User: How does this starting nanobody sit on its target, a SnoaL-like domain-containing protein from Nocardiaceae?

Target: MSEITHADVVYGVQTAIAMYTQALDTGRTDDIVATFGAEATSEIDGVGTFQGHDALQEVYAGMVPTAPQRHLVGNIVITSWTAGEAAATSDLVFLLRGENGWAVQLLGRYEDVLVRDGDAWLFRSRKLSLTM

Starting nanobody: QVQLVESGGGSVQPGGSLRLSCVVSGYTSSFLNKGWFRQVPGKGLEWVSGIYPGIDDAYYADSVKGRFTISQDNAKNTVYLQMNSLKPEDTAMYYCAASLGSNIRSPVAAYWGKGTQVTVSS

Predicted starting complex, target first:
Amino acid sequence: MSEITHADVVYGVQTAIAMYTQALDTGRTDDIVATFGAEATSEIDGVGTFQGHDALQEVYAGMVPTAPQRHLVGNIVITSWTAGEAAATSDLVFLLRGENGWAVQLLGRYEDVLVRDGDAWLFRSRKLSLTM
Amino acid sequence: QVQLVESGGGSVQPGGSLRLSCVVSGYTSSFLNKGWFRQVPGKGLEWVSGIYPGIDDAYYADSVKGRFTISQDNAKNTVYLQMNSLKPEDTAMYYCAASLGSNIRSPVAAYWGKGTQVTVSS
């Protein structure tokens, strides 16, 4: 195994974020939960904090889309990293499609901590804060 | 943080009408989906109606279509349920709920009010 570089960490973090968001927008609950470590937390502003795969499965199963939706995540910044752990921030634009087209429903910011597990990076914590 | 306060419940005869109100307050209240659930004693929660913020698309359970109308006043952070042609089967505790995302039918990951009783009887 070669030494882990900053570029490797950036790629791994971005992959985890993309896998989470695409799974969420397509209702693939098992795939969402799989982006988290076994004891990881998801803190969702306005909803609550959920820890461990059983709690995450329950809450994300309740978020299976019933209308067309899209999370767009960008401005991803690695704020600290080691070969085994990384912290990142990013911005969220959430869109919902109604009868009159797509509209921004909310904006937010993620604060994430991820841990390397083999070739994958998994969330240890993911915090969504909504932007007024 | 998010608080929901229902009002407007009461007793009516079959065929009557009631209007429920729910004031949703808190930092994120304007971004939340709003809706109504009901529970008959001894039965599970039944989704009744929901409305998305910003786009105002409204949805109804089959059992209430044509009789109930959900609406919202975003300036007052209030969601309403106009209930017409009420039947004894509509007797239940009615709960206001608020949630994120596109799934307005799920009771999971939602804030809840304390409920308001609706009784339809002769």
């Amino acid at each position: 195994m070669s030494e882990i570089t900053h570029a490797d960490v950036v790629y791994g973090v971005q992959t985890a974020i993309a896998m989470y968001t695409q799974a969420l927008d397509t209702g693939r609950t098992d795939d969402i939960v799989a982006t988290f470590g076994a004891e990881a937390t998801s803190e969702i502003d306005g909803v609550g904090t959920f820890q461990g795969h059983d709690a995450l499965q329950e809450v994300y199963a309740g978020m299976v889309p019933t209308a067309p939706q899209r999370h767009l995540v960008g401005n991803i910044v690695i704020t600290s990293w080691t070969a085994g752990e990384a912290a990142a921030t990013s911005d969220l634009v959430f869109l919902l499609r109604g009868e009159n087209g797509w509209a921004v429903q909310l904006l937010g910011r993620y604060e994430d901590v991820l841990v390397r597990d083999g070739d994958a990076w998994l969330f240890r914590s993911r915090k969504l804060s909504l932007t007024m | 943080q998010v608080q929901l306060v229902e009002s407007g419940g009461g007793s009516v005869q079959p065929g009557g009408s009631l209007r429920l109100s729910c004031v949703v307050s808190g930092y994120t209240s304007s971004f939340l989906n709003k809706g109504w659930f009901r529970q008959v004693p001894g039965k599970g929660l039944e989704w009744v109606s929901g409305i998305y913020p910003g786009i105002d698309d409204a949805y109804y359970a089959d059992s209430v279509k044509g009789r109930f109308t959900i609406s919202q006043d975003n300036a007052k952070n209030t969601v309403y349920l106009q209930m017409n042609s009420l039947k004894p089967e509509d007797t239940a505790m009615y709960y206001c709920a608020a949630s994120l995302g596109s799934n307005i039918r799920s009771p999971v990951a939602a804030y809840w009010g304390k409920g308001t009783q609706v009784t339809v009887s002769s």

Expert: All three binding loops take part. With each chain numbered sequentially, CDR3 lays S102, N103 and S106 along target residues G62 to Q69, while Y111 reaches target G46 and V47. CDR1 meets target Q105, L130 and M132, and CDR2 touches target T66, L96, E99 and Q105. The structures, and every verdict on binding, are computed rather than measured.

User: What happens with N33D and G101T?

Expert: The modelled interaction gets much weaker. Originally, N33 hydrogen-bonds to target Q105, and G101 grazes target Q69, F94 and Q105. The candidate cannot be placed reliably, so its contacts are unknown. A new charge or a branched side chain replacing glycine could be responsible.

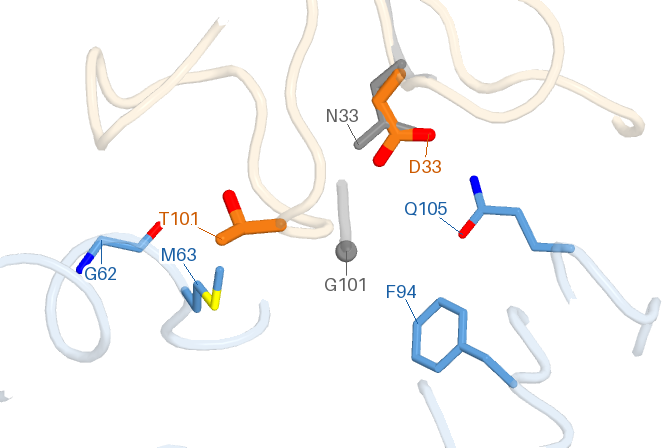
G101T and N33D overlaid on the earlier pose, with old side chains gray, new ones orange, and target G62, M63, F94 and Q105 blue. In every panel, a dashed line is a polar contact in that particular model; the text counts only contacts that most of the models share.

User: And I55P with N103Y?

Expert: This candidate underperforms badly in silico, with no dependable pose. I55 normally rests on target L96, while N103 fits against target M63, V64 and T66 and hydrogen-bonds to the V64 backbone. Tyrosine may be too large there, or proline may distort CDR2.

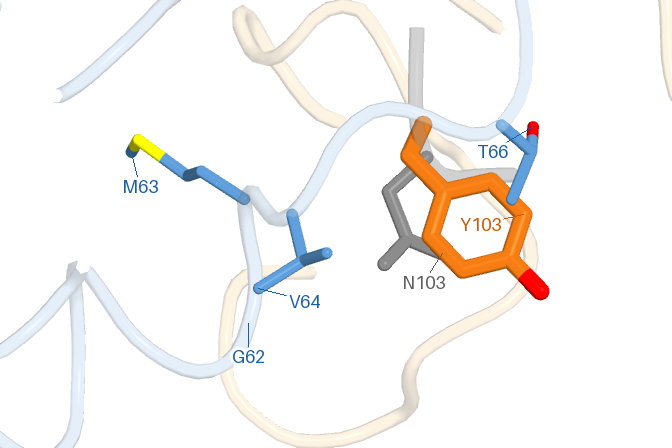
N103Y beside target G62, M63, V64 and T66.

User: What about N33S and S102R?

Expert: The pair is far inferior by the score, and its placement is uncertain. S102 hydrogen-bonds with target T66, A67 and Q69, a close network that a long arginine probably cannot reproduce. Serine at 33 might also fall short of target Q105.

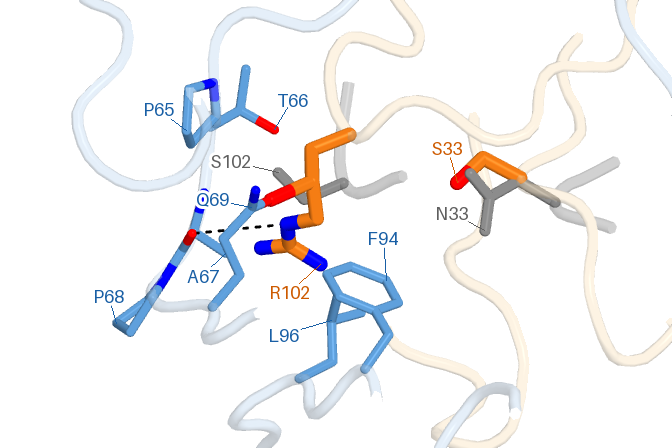
S102R and N33S with target T66, A67, Q69, F94 and L96.

User: How do Y27I and N103R fare?

Expert: The modelled interface deteriorates sharply. Y27 starts against target M132, and N103 against the target's M63 to T66 stretch. No trustworthy arrangement emerges afterward, though arginine plausibly overfills the space that asparagine occupies.

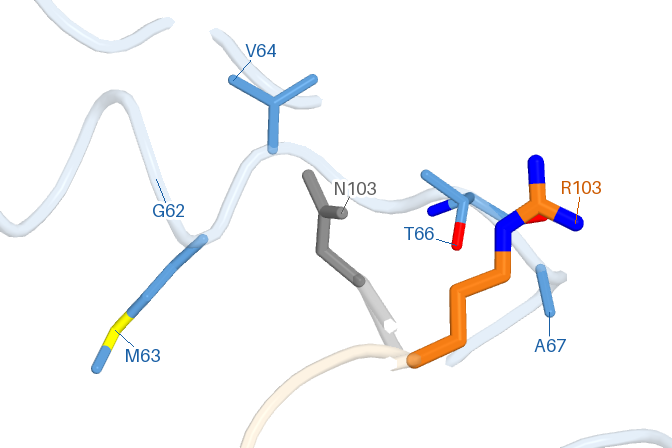
N103R overlaid on the earlier pose near target M63, V64 and T66.

User: What do F31M and D57E do?

Expert: The modelled interaction gets stronger, and this candidate becomes the running best. Where F31 touches only target M132, the flexible M31 also reaches target L106, L130 and T131, a largely hydrophobic patch. E57 keeps the hydrogen bond to the backbone of target E99, despite their like charges, and adds packing on target G98. S102 loses some contact with target A67 and Q69. Neither edit can be credited alone.

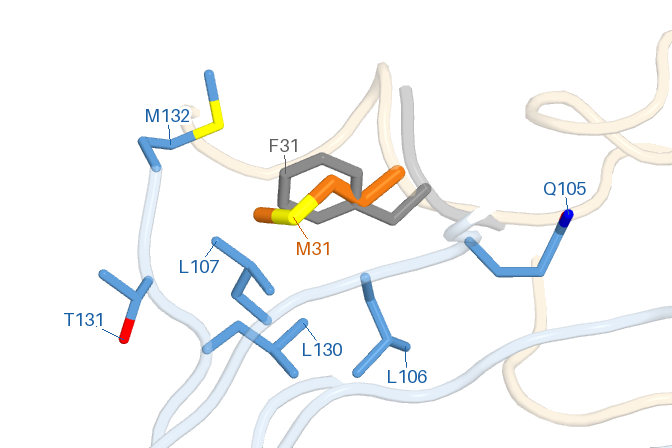
F31M among target L106, L130, T131 and M132.

User: What comes of G101S and A109S?

Expert: They underperform heavily in silico. In the running best, G101 just brushes target F94 and A109 lies against target V47. The candidate has no reliable pose, but hydroxyl groups may be unwelcome beside these nonpolar side chains.

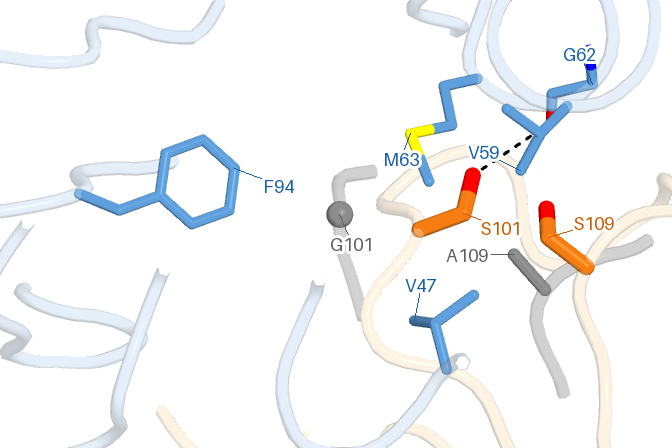
A109S and G101S with target V47, V59, M63 and F94.

User: And E57L with S102D?

Expert: The modelled interaction becomes far weaker, leaving the new contacts unresolved. Leucine removes a like charge near target E99, but its side chain cannot hydrogen-bond. Aspartate brings a charge to where serine bonds with target T66 and Q69, and may fail as a replacement because it cannot donate as a hydroxyl does.

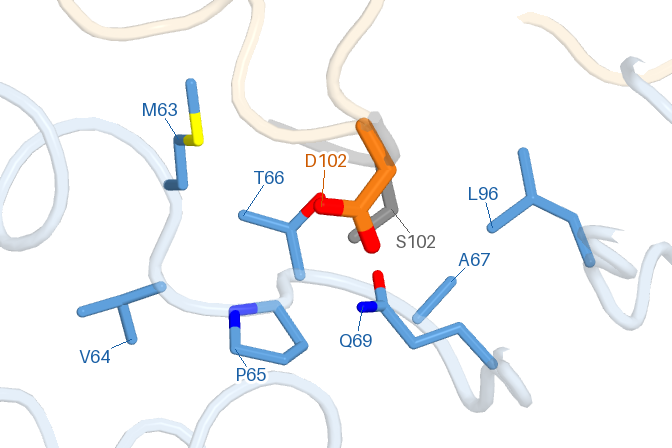
S102D near target V64, T66, A67 and Q69.

User: How about E57R and A109E?

Expert: By the score, this candidate is greatly inferior, and it finds no convincing position. Arginine might be expected to complement target E99, but glutamate puts a charge where alanine meets the hydrophobic target V47. That could mask any benefit at 57.

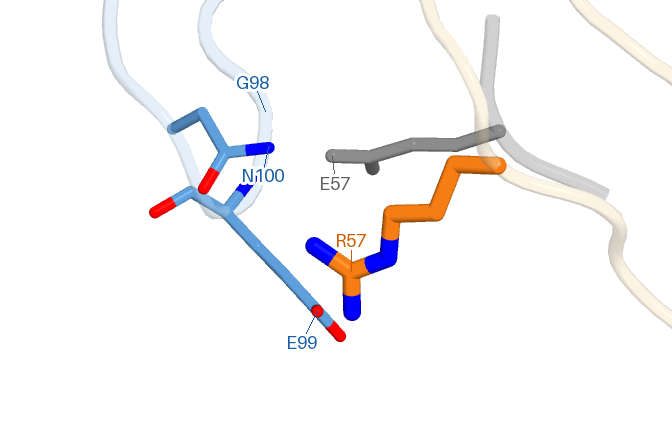
E57R overlaid on the earlier pose beside target G98, E99 and N100.

User: What follows from E57D and L100F?

Expert: The modelled interface holds about level, so the running best stays. D57 remains near the charge of target E99 but loses the hydrogen bond and packing. Position 100 moves from target V47 to L106, while M31 leaves target L106 and L130. New hydrogen bonds from M31, N33 and G101 to target Q105 may offset the losses.

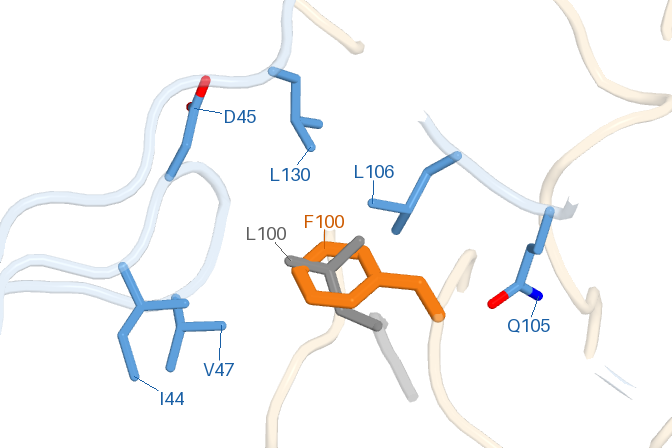
L100F with target I44, V47, L106 and L130.

User: What about Y27V and G54S?

Expert: This candidate outperforms the running best in silico, and both edits carry forward. Position 27 trades a hydrogen bond to target D45 for nonpolar packing on target M132. S54 rests against target Q105, replacing glycine's backbone hydrogen bond. Meanwhile, N33 and the M31 backbone gain bonds to that glutamine, and I55 reaches target R97, so the benefit may be partly indirect.

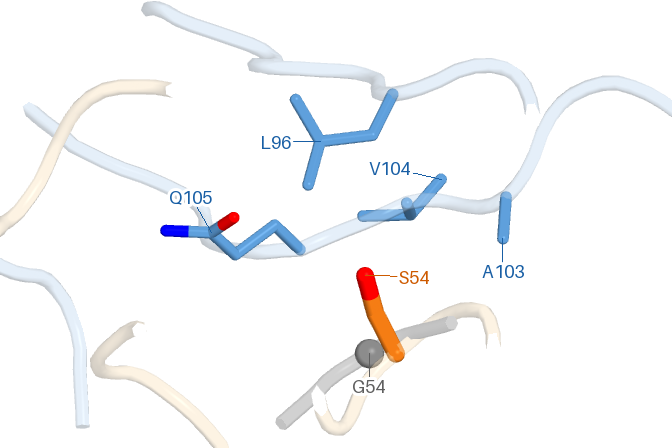
G54S beside target L96, A103, V104 and Q105.

User: And S54Y with I55Y?

Expert: The modelled interface deteriorates greatly. Y54 leaves target Q105 and only skims target G98 and E99. Y55 gains a hydrogen bond to the backbone of target R97 but gives up target L96. N33 and L100 also lose their bonds to target Q105, suggesting that the two large rings disturb the neighboring loops.

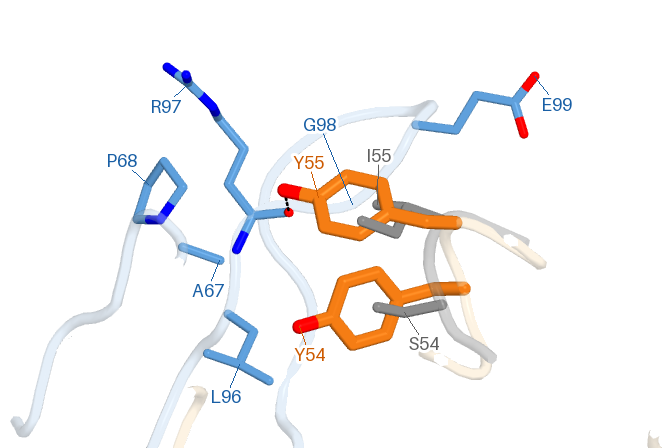
I55Y and S54Y near target L96, R97, G98 and E99, with the old binder overlaid on the new pose.

User: How do N33Y and Y111Q compare?

Expert: They are far inferior by the score. Y33 loses the bond to target Q105 and finds no lasting partner. Y111 bonds to the backbone of target D45 and covers target G46, whereas Q111 hardly reaches that glycine. A flat ring probably suits this exposed backbone better.

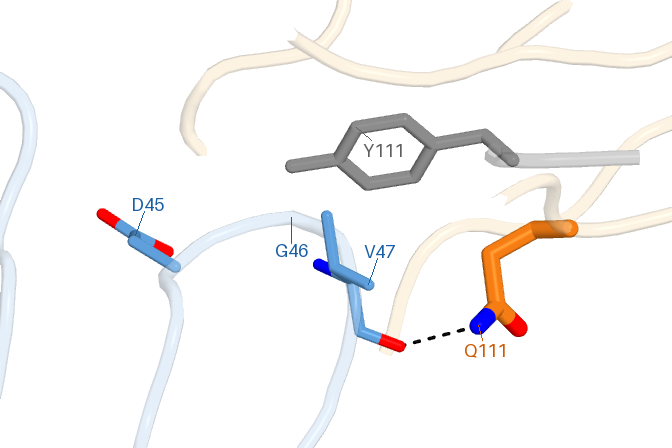
Y111Q beside target D45, G46 and V47.

User: What happens with M31F and N33T?

Expert: The modelled interface improves, making this the running best. The restored F31 leans on target Q105, giving up methionine's contacts with target L106 and M132, and T33 preserves the hydrogen bond to target Q105. L32 now covers target L106, L100 reaches target I44, and the backbone bond to target Q105 passes from L100 to G101. The best residue at 31 may therefore depend on its neighbors.

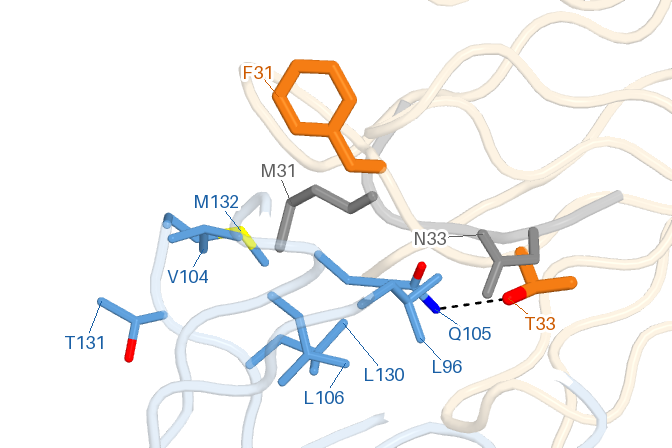
M31F and N33T with target L96, Q105, L106 and M132.

User: What do P53T and N103H give?

Expert: A much weaker modelled interaction, with no settled pose. P53 has no persistent target contact in the running best, though it may shape CDR2. Histidine may be unable to copy N103's fit along target G62, M63, V64 and T66.

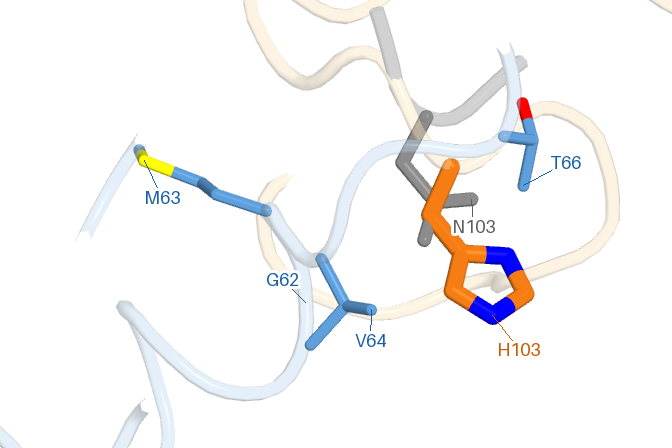
N103H near target G62, M63, V64 and T66.

User: And N103H with T28S?

Expert: This pairing also underperforms severely in silico. H103 retains only target M63, losing the bond to the backbone of target V64, and neighboring I104 loses its bond to target T66. Position 28 goes from no stable contact to a glancing one with target M132. Histidine is the likelier cause, although it never appears alone.

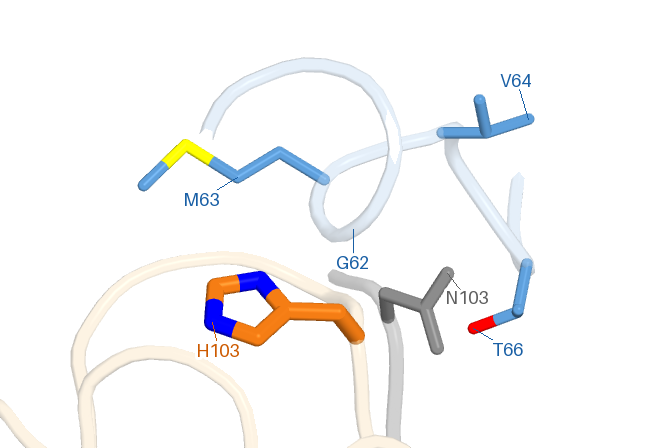
N103H with target G62, M63, V64 and T66.

User: What about N103D and V108G?

Expert: The candidate is much inferior by the score and cannot be positioned with confidence. Aspartate matches asparagine's size but lacks its amide donor, probably needed for the backbone of target V64. Glycine also removes the side chain that rests on target V59 and G62.

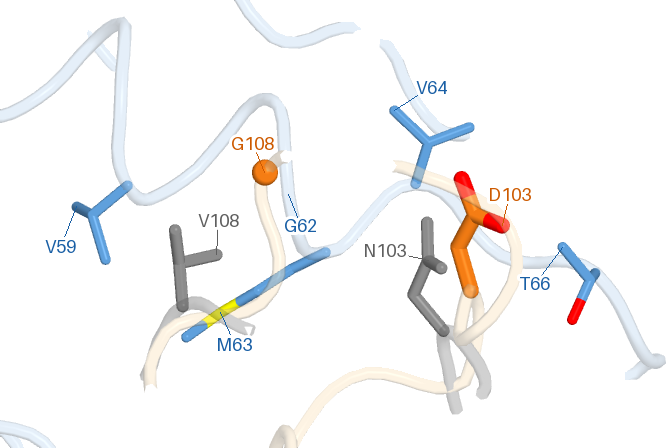
N103D and V108G with target V59, G62, M63 and V64.

User: How do V27W and G101N fare?

Expert: The modelled interaction gets far weaker. W27 shifts from target M132 to L130, and N101 meets target M63 in place of glycine's backbone bond to target Q105. L100 loses target I44, and S102 loses a bond to target T66, which suggests that a side chain at 101 displaces CDR3.

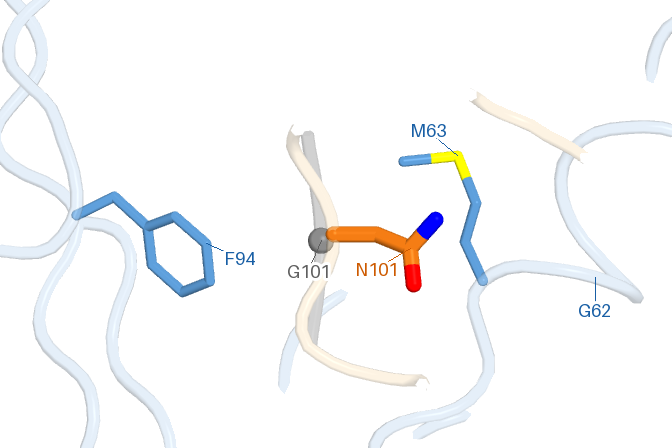
G101N beside target G62, M63 and F94.

User: And T33Y with Y111M?

Expert: The modelled interface deteriorates markedly. Y33 merely grazes target Q105, where threonine forms a hydrogen bond. M111 keeps target G46 and V47 but loses target L130 and the bond to the backbone of target D45, so hydrophobic bulk may be only part of tyrosine's role. Y52 also loses its bond to target T66.

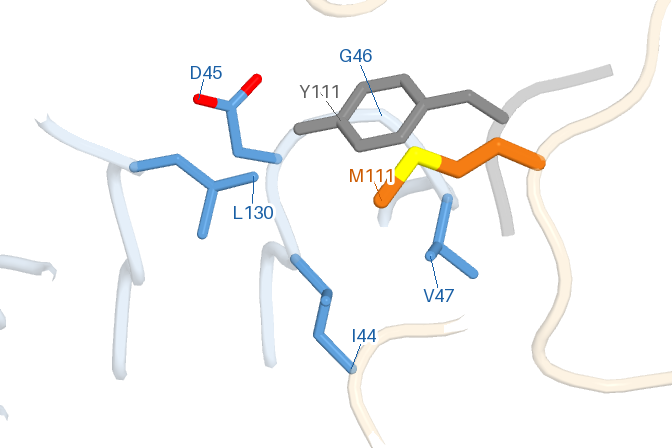
Y111M among target D45, G46, V47 and L130.

User: Which design is best overall?

Expert: The candidate produced by M31F and N33T, which far outperforms the start in silico and has a confidently predicted interface. Its net edits are Y27V, N33T, G54S and D57E.

Final nanobody: QVQLVESGGGSVQPGGSLRLSCVVSGVTSSFLTKGWFRQVPGKGLEWVSGIYPSIDEAYYADSVKGRFTISQDNAKNTVYLQMNSLKPEDTAMYYCAASLGSNIRSPVAAYWGKGTQVTVSS

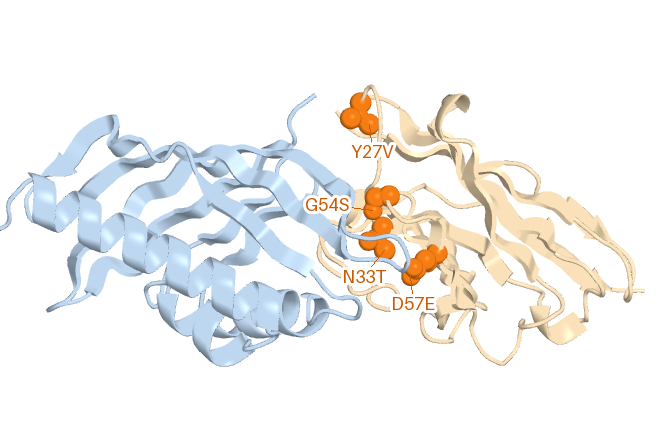
The whole final complex, with the target pale blue, the binder pale orange and side chains that differ from the start as orange spheres.

User: What does this target want from a binder?

Expert: The predictions favor a CDR3 that follows the target backbone from G62 to Q69 with compact polar residues: S102, N103 and S106, preceded by glycine at 101. Around them, they favor nonpolar side chains, with L100 on target I44 and L130, V108 on target V59, and a small A109 on target M63. Y111 supplies both a ring and a hydrogen bond at target D45 to V47.

In CDR1, the predictions favor a small, neutral hydrogen-bonding partner for target Q105, such as T33, with F31 alongside and V27 and L32 covering target M132, L106 and L130. In CDR2, they favor Y52 at target T66, a small residue at 54, and I55 and E57 along target R97 to E99.

Candidates fare poorly in silico when they put bulk or charge at 102 or 103, a side chain at 101, polarity at 109, tyrosine at 33 or at both 54 and 55, or a replacement at 111. Because the edits all come in pairs, these preferences for single positions remain inferences.